This design run concerns the group 4 capsule polysaccharide lipoprotein GfcB (YjbF) from Puniceibacterium, possibly a single domain of it.

Target sequence: MVRNALRGLFSPPPKVNLRQTLTPEVLENFNQPLLLVDLPDRGLQAGALLVQQNGLRQIWQTQDGVTLTLESGILTETRGLGGDLMTTDLGRIGAAIRGEINTSARIHRYLNGEDHLEAKAFVCTYAIRPNVPVSTLAGNFNTLRVTEDCVGPEITFQNRYWLDGRGLMRKTRQWVGPNVGYADTELVKE

Starting minibinder sequence: DDDDDEFFRRFLESLYSNPIYSSLFIQLLEPILKKAKEHNLSEEEIEEGLKQLFQIMRSFFLTKKN

A model of the two together, with the target as the first chain:
Amino acid sequence: MVRNALRGLFSPPPKVNLRQTLTPEVLENFNQPLLLVDLPDRGLQAGALLVQQNGLRQIWQTQDGVTLTLESGILTETRGLGGDLMTTDLGRIGAAIRGEINTSARIHRYLNGEDHLEAKAFVCTYAIRPNVPVSTLAGNFNTLRVTEDCVGPEITFQNRYWLDGRGLMRKTRQWVGPNVGYADTELVKE
Amino acid sequence: DDDDDEFFRRFLESLYSNPIYSSLFIQLLEPILKKAKEHNLSEEEIEEGLKQLFQIMRSFFLTKKN
């Protein structure tokens, strides 16, 4: 009995599709907050669980120890990816998401080749589009999509945020840094 | 094979060192054990449930989408 189950566990798994594995039945029995993370520039994906929450600051972790820190759904730190976003100053992004201002600044900090923190500043502009439908494993949402276009001296990037009617970020695409590229998140279980 | 052995070692290490993932493993295992007890599941049915359990756990490691 157990011997056959162990044999199956050690065989090469079938092609893993995270969204096919996390069926409604599986998710119904899930008791923990769940975030899906894609790294499209690396072709990788994983589920992540919430390991720490302090007010609006959340730390999400994969089983292999990679973490993403989100502040109200906005990526501020990564660890374990190599070329990690070490810290972020977000400026007035909250006001921008609420439509109160159209421009804000960001500071990202990365380790350079000598393991010193190097700050990179960006000026970001914002556009808001209401009534954008989004389909997620948590359901279908009518979202407000915020596009954040950031320009620095060396690079530009674009972040996108899809907020539901309560202001909760259901889906995002956010720049990590030059080594990692973008991280896509999808909130599956609150 | 060698990749499967390495995954299994990392999986076990994560269960021993990370309470959130050991809690998830237990959470997913409990319904299988309950069904086995209540419905006298066959060896094949238990094996299928355990395969599904490990496929779910594997989805929490950063892996290729293909």

Every structure and every change in binding described here comes from a structure prediction model's own scoring of its complexes; none of it is measured.

The first candidate carries Leu62→Val/Asn66→Tyr, both in the binder's C-terminal loop. Computed binding stays level, so the template is unchanged. Leu62 packs on the target's Leu39, Leu44, Gln45, Ala46 and Val66, and its backbone hydrogen-bonds to Asp64. Val62 keeps that bond and most of the packing, losing Leu39 and Gln45 but meeting Thr62 and Asp64. Tyr66 packs on target Lys15, which Asn66 hardly reaches. The likely reason is that valine, though smaller, is still nonpolar.

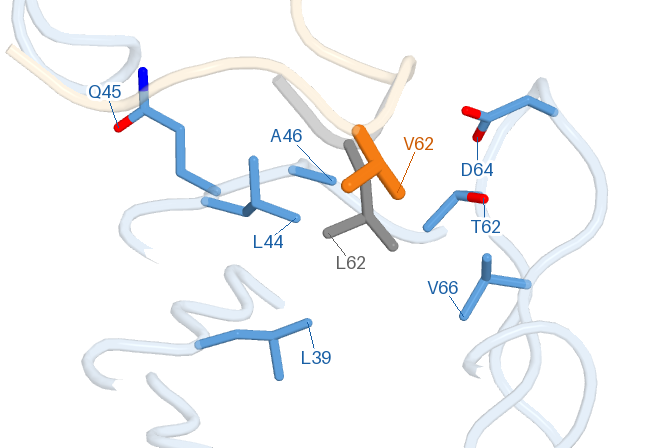
Binder Leu62→Val beside target Leu39, Leu44, Gln45, Ala46, Thr62, Asp64 and Val66; old side chain gray, new one orange, target residues blue. Throughout, dashed lines are the polar contacts of just the one model drawn; the discussion ignores those that don't recur across predictions.

Ile20→His, in helix 2, is predicted to improve binding and becomes the template. Ile20 packs on target Leu49 and Val51; His20 packs only on Val51, and binder Arg58 also loses its packing on Pro13. Fewer contacts accompany a better prediction, so the contacts do not explain the gain. They show only that a polar ring is accepted beside this strand.

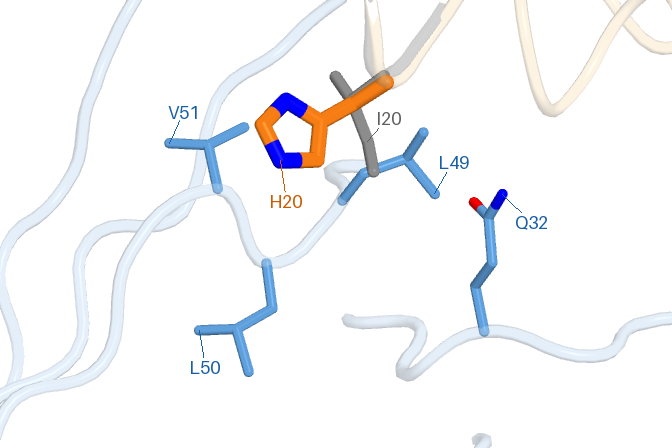
Binder Ile20→His, with target Gln32, Leu49, Leu50 and Val51.

His20→Tyr/Leu50→Phe is predicted to be harmless but no better, and His20 and Leu50 stay. Tyr20 still packs on Val51 and adds a side-chain hydrogen bond to that residue's backbone. In helix 3, Phe50 packs on target Leu9 just as Leu50 does. Both edits keep the old partners, which may be why little changes.

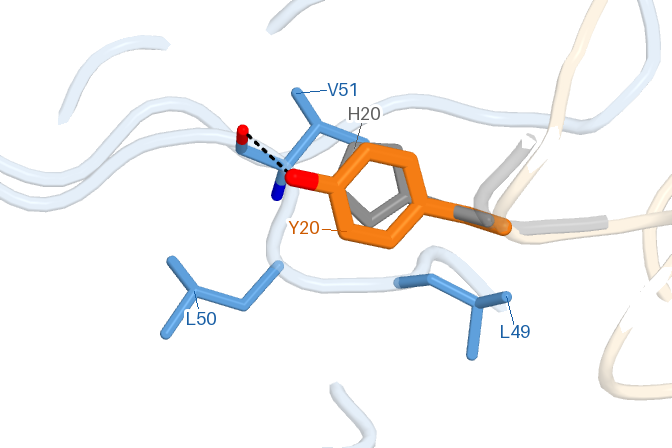
Binder His20→Tyr, with target Leu49, Leu50 and Val51.

Asp4→Arg/Glu47→Pro/Phe60→Tyr/Lys64→Glu is predicted to destabilize the complex severely, and the template stands. Asp4 packs on target Ser11, while Glu47 and Lys64 make only marginal contact. Phe60 does much more: it packs on Phe30, Leu34, Gly47, Ala48 and Leu49 and pairs backbone to backbone with Gln63. The model no longer places this candidate with confidence, so its new contacts cannot be read. Proline within helix 3 is a plausible cause, since it commonly disrupts helices, but the four edits cannot be separated.

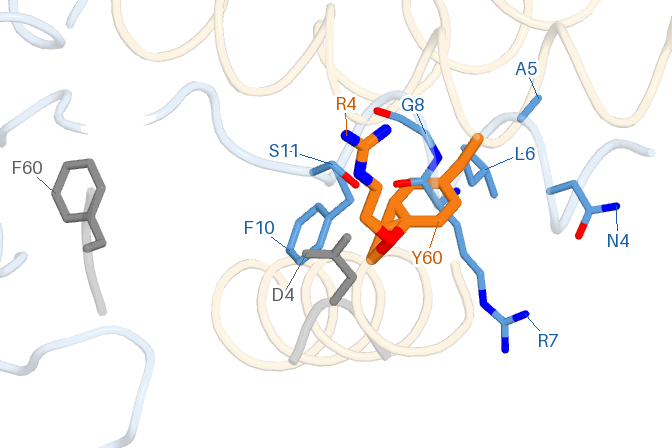
Binder Phe60→Tyr and Asp4→Arg laid onto the earlier design's pose, with target Asn4, Ala5, Leu6, Arg7, Gly8, Phe10 and Ser11.

With Phe54→Leu/Leu62→His, computed binding goes down sharply; neither edit is kept. Phe54, in helix 3, packs on target Leu6, Leu9 and Phe10, whereas Leu54 keeps only Phe10. His62 retains the backbone bond to Asp64 and adds a side-chain bond to it, but gives up Leu39, Leu44, Gln45 and Ala46. Lost nonpolar packing at both positions probably contributes, in shares that remain unknown.

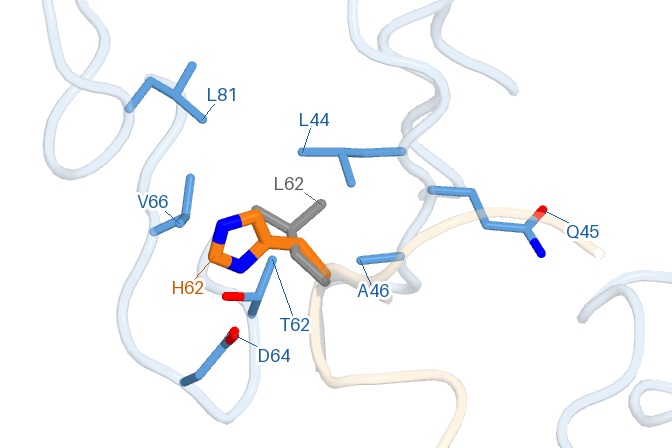
Binder Leu62→His, with target Leu44, Gln45, Ala46, Thr62, Asp64, Val66 and Leu81.

Phe11→Trp/His20→Phe/Tyr21→Ile/Gln27→Val is expected to be a far weaker binder, and the template holds. Phe11 packs on target Phe10 and His20 on Val51. The side chain of Tyr21 hydrogen-bonds to the backbone of Leu49, Gln61 and Gln63, and that of Gln27 to the backbone of Asn29. Isoleucine and valine cannot make such side-chain bonds, which may matter here. No trustworthy pose emerges, however, and the damage cannot be assigned to one edit.

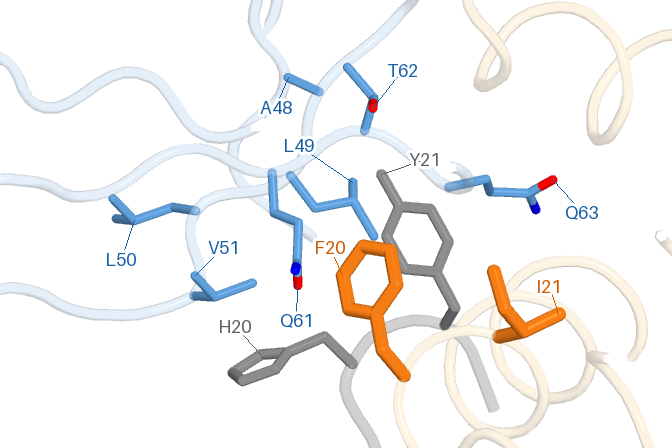
Binder Tyr21→Ile and His20→Phe, with target Ala48, Leu49, Leu50, Val51, Gln61, Thr62 and Gln63.

Phe11→Leu/Ser59→Leu/Phe60→Met/Lys65→Arg is predicted to strengthen binding, and all four edits enter the template. Leu11 gives up the packing on Phe10. Leu59 keeps Ser59's contact with target Leu18 and its backbone pairing with Gly47, and adds Thr21. Met60 loses Phe30 but still packs on Leu34, Gly47, Ala48 and Leu49. Arg65 loses the salt bridge to Asp38 yet packs on Pro40, Gly43, Leu44 and Gln45. The larger nonpolar side chain at 59 may help, though the gain belongs to the set.

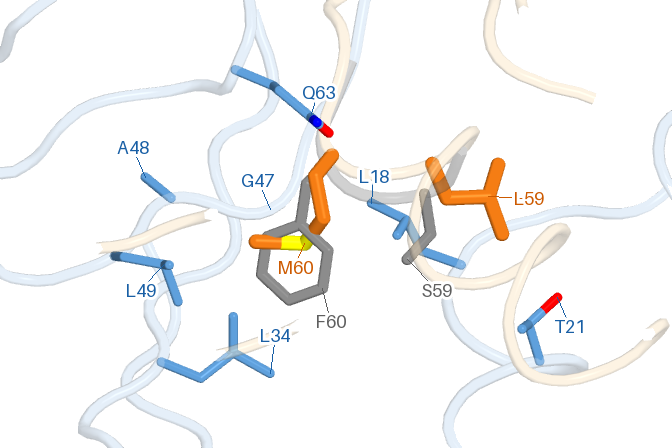
Binder Phe60→Met and Ser59→Leu, with target Leu18, Thr21, Leu34, Gly47, Ala48, Leu49 and Gln63.

Phe7→Leu, in helix 1, leaves computed binding about where it was, so Phe7 remains. Either side chain packs on target Phe10. Around it, Asp4 loses its hydrogen bond to Ser11, while Phe8 gains packing on target Arg7 and Arg58 on Phe10. Leucine is nonpolar too, which probably suffices at this spot.

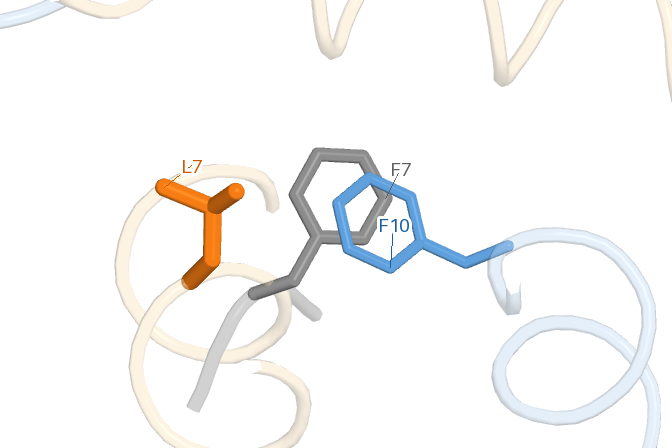
Binder Phe7→Leu, with target Phe10.

Asn18→Met/Gln55→Met/Leu62→Tyr/Arg65→Ala is predicted to be very harmful, and the template is kept. Asn18 hydrogen-bonds to target Gln61, Gln55 packs on Pro13 and Val16, Leu62 packs on Gln45, Ala46 and Val66, and Arg65 lies along Pro40, Gly43, Leu44 and Gln45. Methionine cannot replace the Asn18 side-chain bond, and alanine is too short to match arginine's reach. Those are possible reasons only: the pose is unreliable and the edits arrive together.

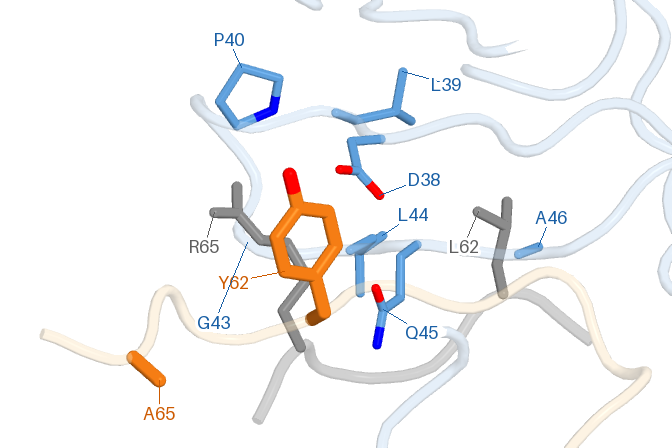
Binder Leu62→Tyr and Arg65→Ala laid onto the earlier design's pose, with target Asp38, Leu39, Pro40, Gly43, Leu44, Gln45 and Ala46.

Gln52→Arg/Phe61→Trp is predicted to impair binding, and neither is adopted. Gln52 packs on target Val26; Arg52 instead hydrogen-bonds to Thr23. Phe61 packs on Gln63 and Asp64, but Trp61 keeps only Asp64. Nearby, Met60 loses Ala48, Leu49 and Gln63. That lost packing may account for the decline, without showing which edit causes it.

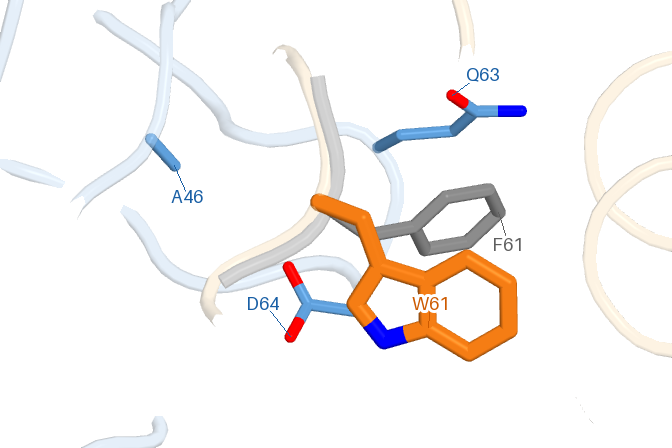
Binder Phe61→Trp, with target Ala46, Gln63 and Asp64.

Tyr21→Leu, tested alone in helix 2, is expected to be a weaker binder, so Tyr21 stays. Leu21 still packs on target Leu49 and Gln63 but loses Thr62 and every side-chain hydrogen bond to the backbone of Leu49, Gln61 and Gln63. Binder Ser14 also lets go of Gln63. The probable reason is simple: leucine is nonpolar and cannot restore the tyrosine's hydrogen bonds.

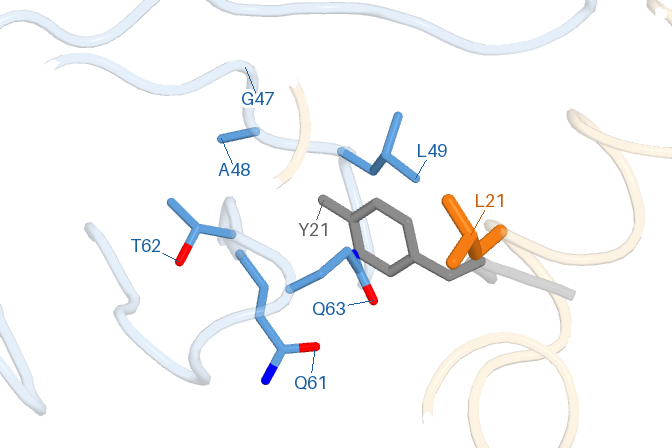
Binder Tyr21→Leu, with target Gly47, Ala48, Leu49, Gln61, Thr62 and Gln63.

Asp4→Tyr/Leu24→Ala/Gln27→Ile/Met60→Ile sends computed binding down steeply, leaving the template as it was. Asp4 hydrogen-bonds to target Ser11, Leu24 packs on Phe30 and Leu49, Gln27 hydrogen-bonds to the backbone of Asn31, and Met60 packs on Leu34, Gly47, Ala48, Leu49 and Gln63. Alanine offers much less nonpolar surface than Leu24, a possible contributor. With no dependable pose, the four effects stay tangled.

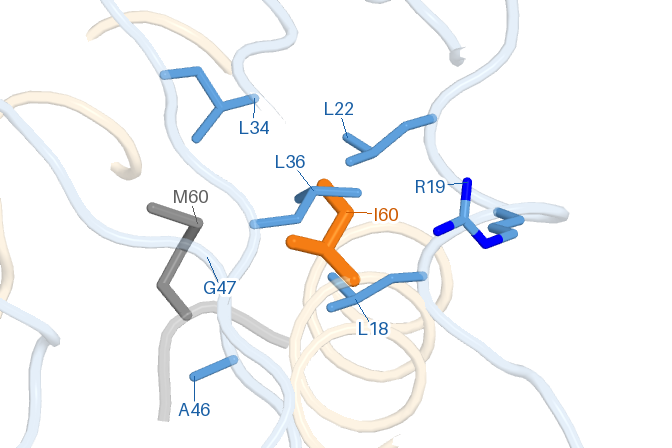
Binder Met60→Ile laid onto the earlier design's pose, with target Leu18, Arg19, Leu22, Leu34, Leu36, Ala46 and Gly47.

Glu47→Trp, in helix 3, is predicted to make no real difference, and Glu47 is retained. Glu47 only grazes target Leu9, whereas Trp47 packs on both Ala5 and Leu9. The contacts do not explain why this added packing brings no benefit.

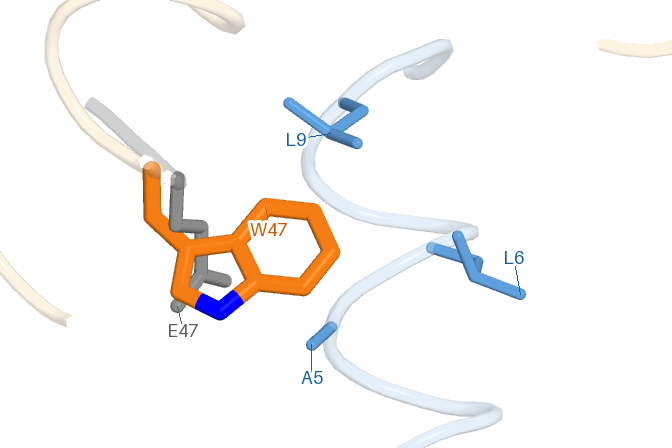
Binder Glu47→Trp, with target Ala5, Leu6 and Leu9.

Met57→Lys, another single edit in helix 3, is predicted to destabilize the complex badly, so Met57 remains. Met57 has only slight contact with target Gln63, and the lysine variant has no reliable pose. Direct contacts therefore do not explain the size of the loss; a charge replacing a nonpolar side chain is a possible cause.

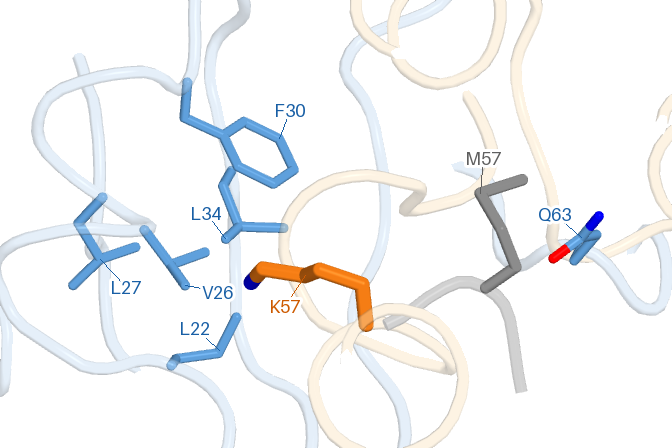
Binder Met57→Lys laid onto the earlier design's pose, with target Leu22, Val26, Leu27, Phe30, Leu34 and Gln63.

Gln27→Ser/Lys64→Pro is predicted to be helpful, and both edits are carried forward. Ser27 loses packing on target Phe30 but still packs on Asn31, and its side chain hydrogen-bonds to the backbone of Asn29 rather than Asn31. Pro64 touches the target as lightly as Lys64 does. Elsewhere Ser23 gains a hydrogen bond to Asn31, and the His20 backbone gains one to Gln32. A small polar side chain seems to suit position 27, though the pair's effects are not separated.

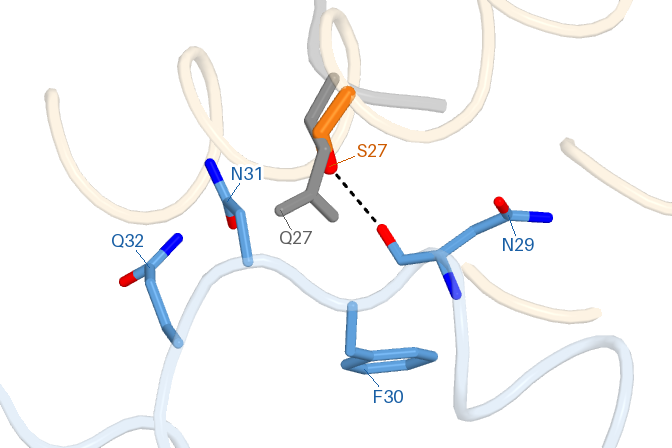
Binder Gln27→Ser, with target Asn29, Phe30, Asn31 and Gln32.

This last template is the best design overall, predicted to bind far better than the starting one.

Final minibinder sequence: DDDDDEFFRRLLESLYSNPHYSSLFISLLEPILKKAKEHNLSEEEIEEGLKQLFQIMRLMFLTPRN

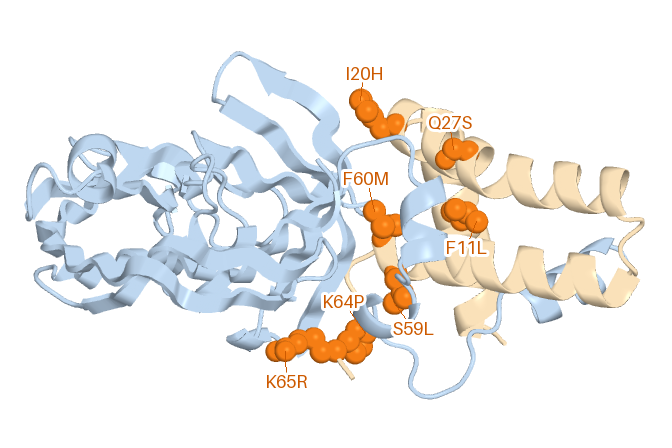
The whole final complex, target pale blue and binder pale orange, with side chains that differ from the start shown as orange spheres.

The predictions favor a binder that covers this target's nonpolar strand surface while hydrogen-bonding to its exposed backbone. Tyr21 is the clearest anchor: losing its hydroxyl and ring to leucine costs predicted binding even when tested alone. Position 20 accepts histidine better than isoleucine. Leu24, Leu59 and Met60 supply nonpolar contact with Phe30, Leu18 and the Gly47–Leu49 stretch, while Phe54 covers Leu9 and Phe10; the evidence for each comes from combined edits. Position 7 needs a nonpolar side chain, and phenylalanine or leucine serves.

In the C-terminal loop, Leu62 is best kept nonpolar, with valine tolerated, and a long side chain at 65 suits the Gly43–Gln45 edge; the evidence against histidine or tyrosine at 62 and alanine at 65 is confounded. A small polar residue at 27 looks favorable beside Asn29 and Asn31. Arg10 forms a salt bridge with Asp64 in the final model, but no edit tests it. The firmest warning is against lysine at 57. Proline inside helix 3 and the loss of several contacts at once also look risky, while extra aromatic bulk at 47 promises nothing.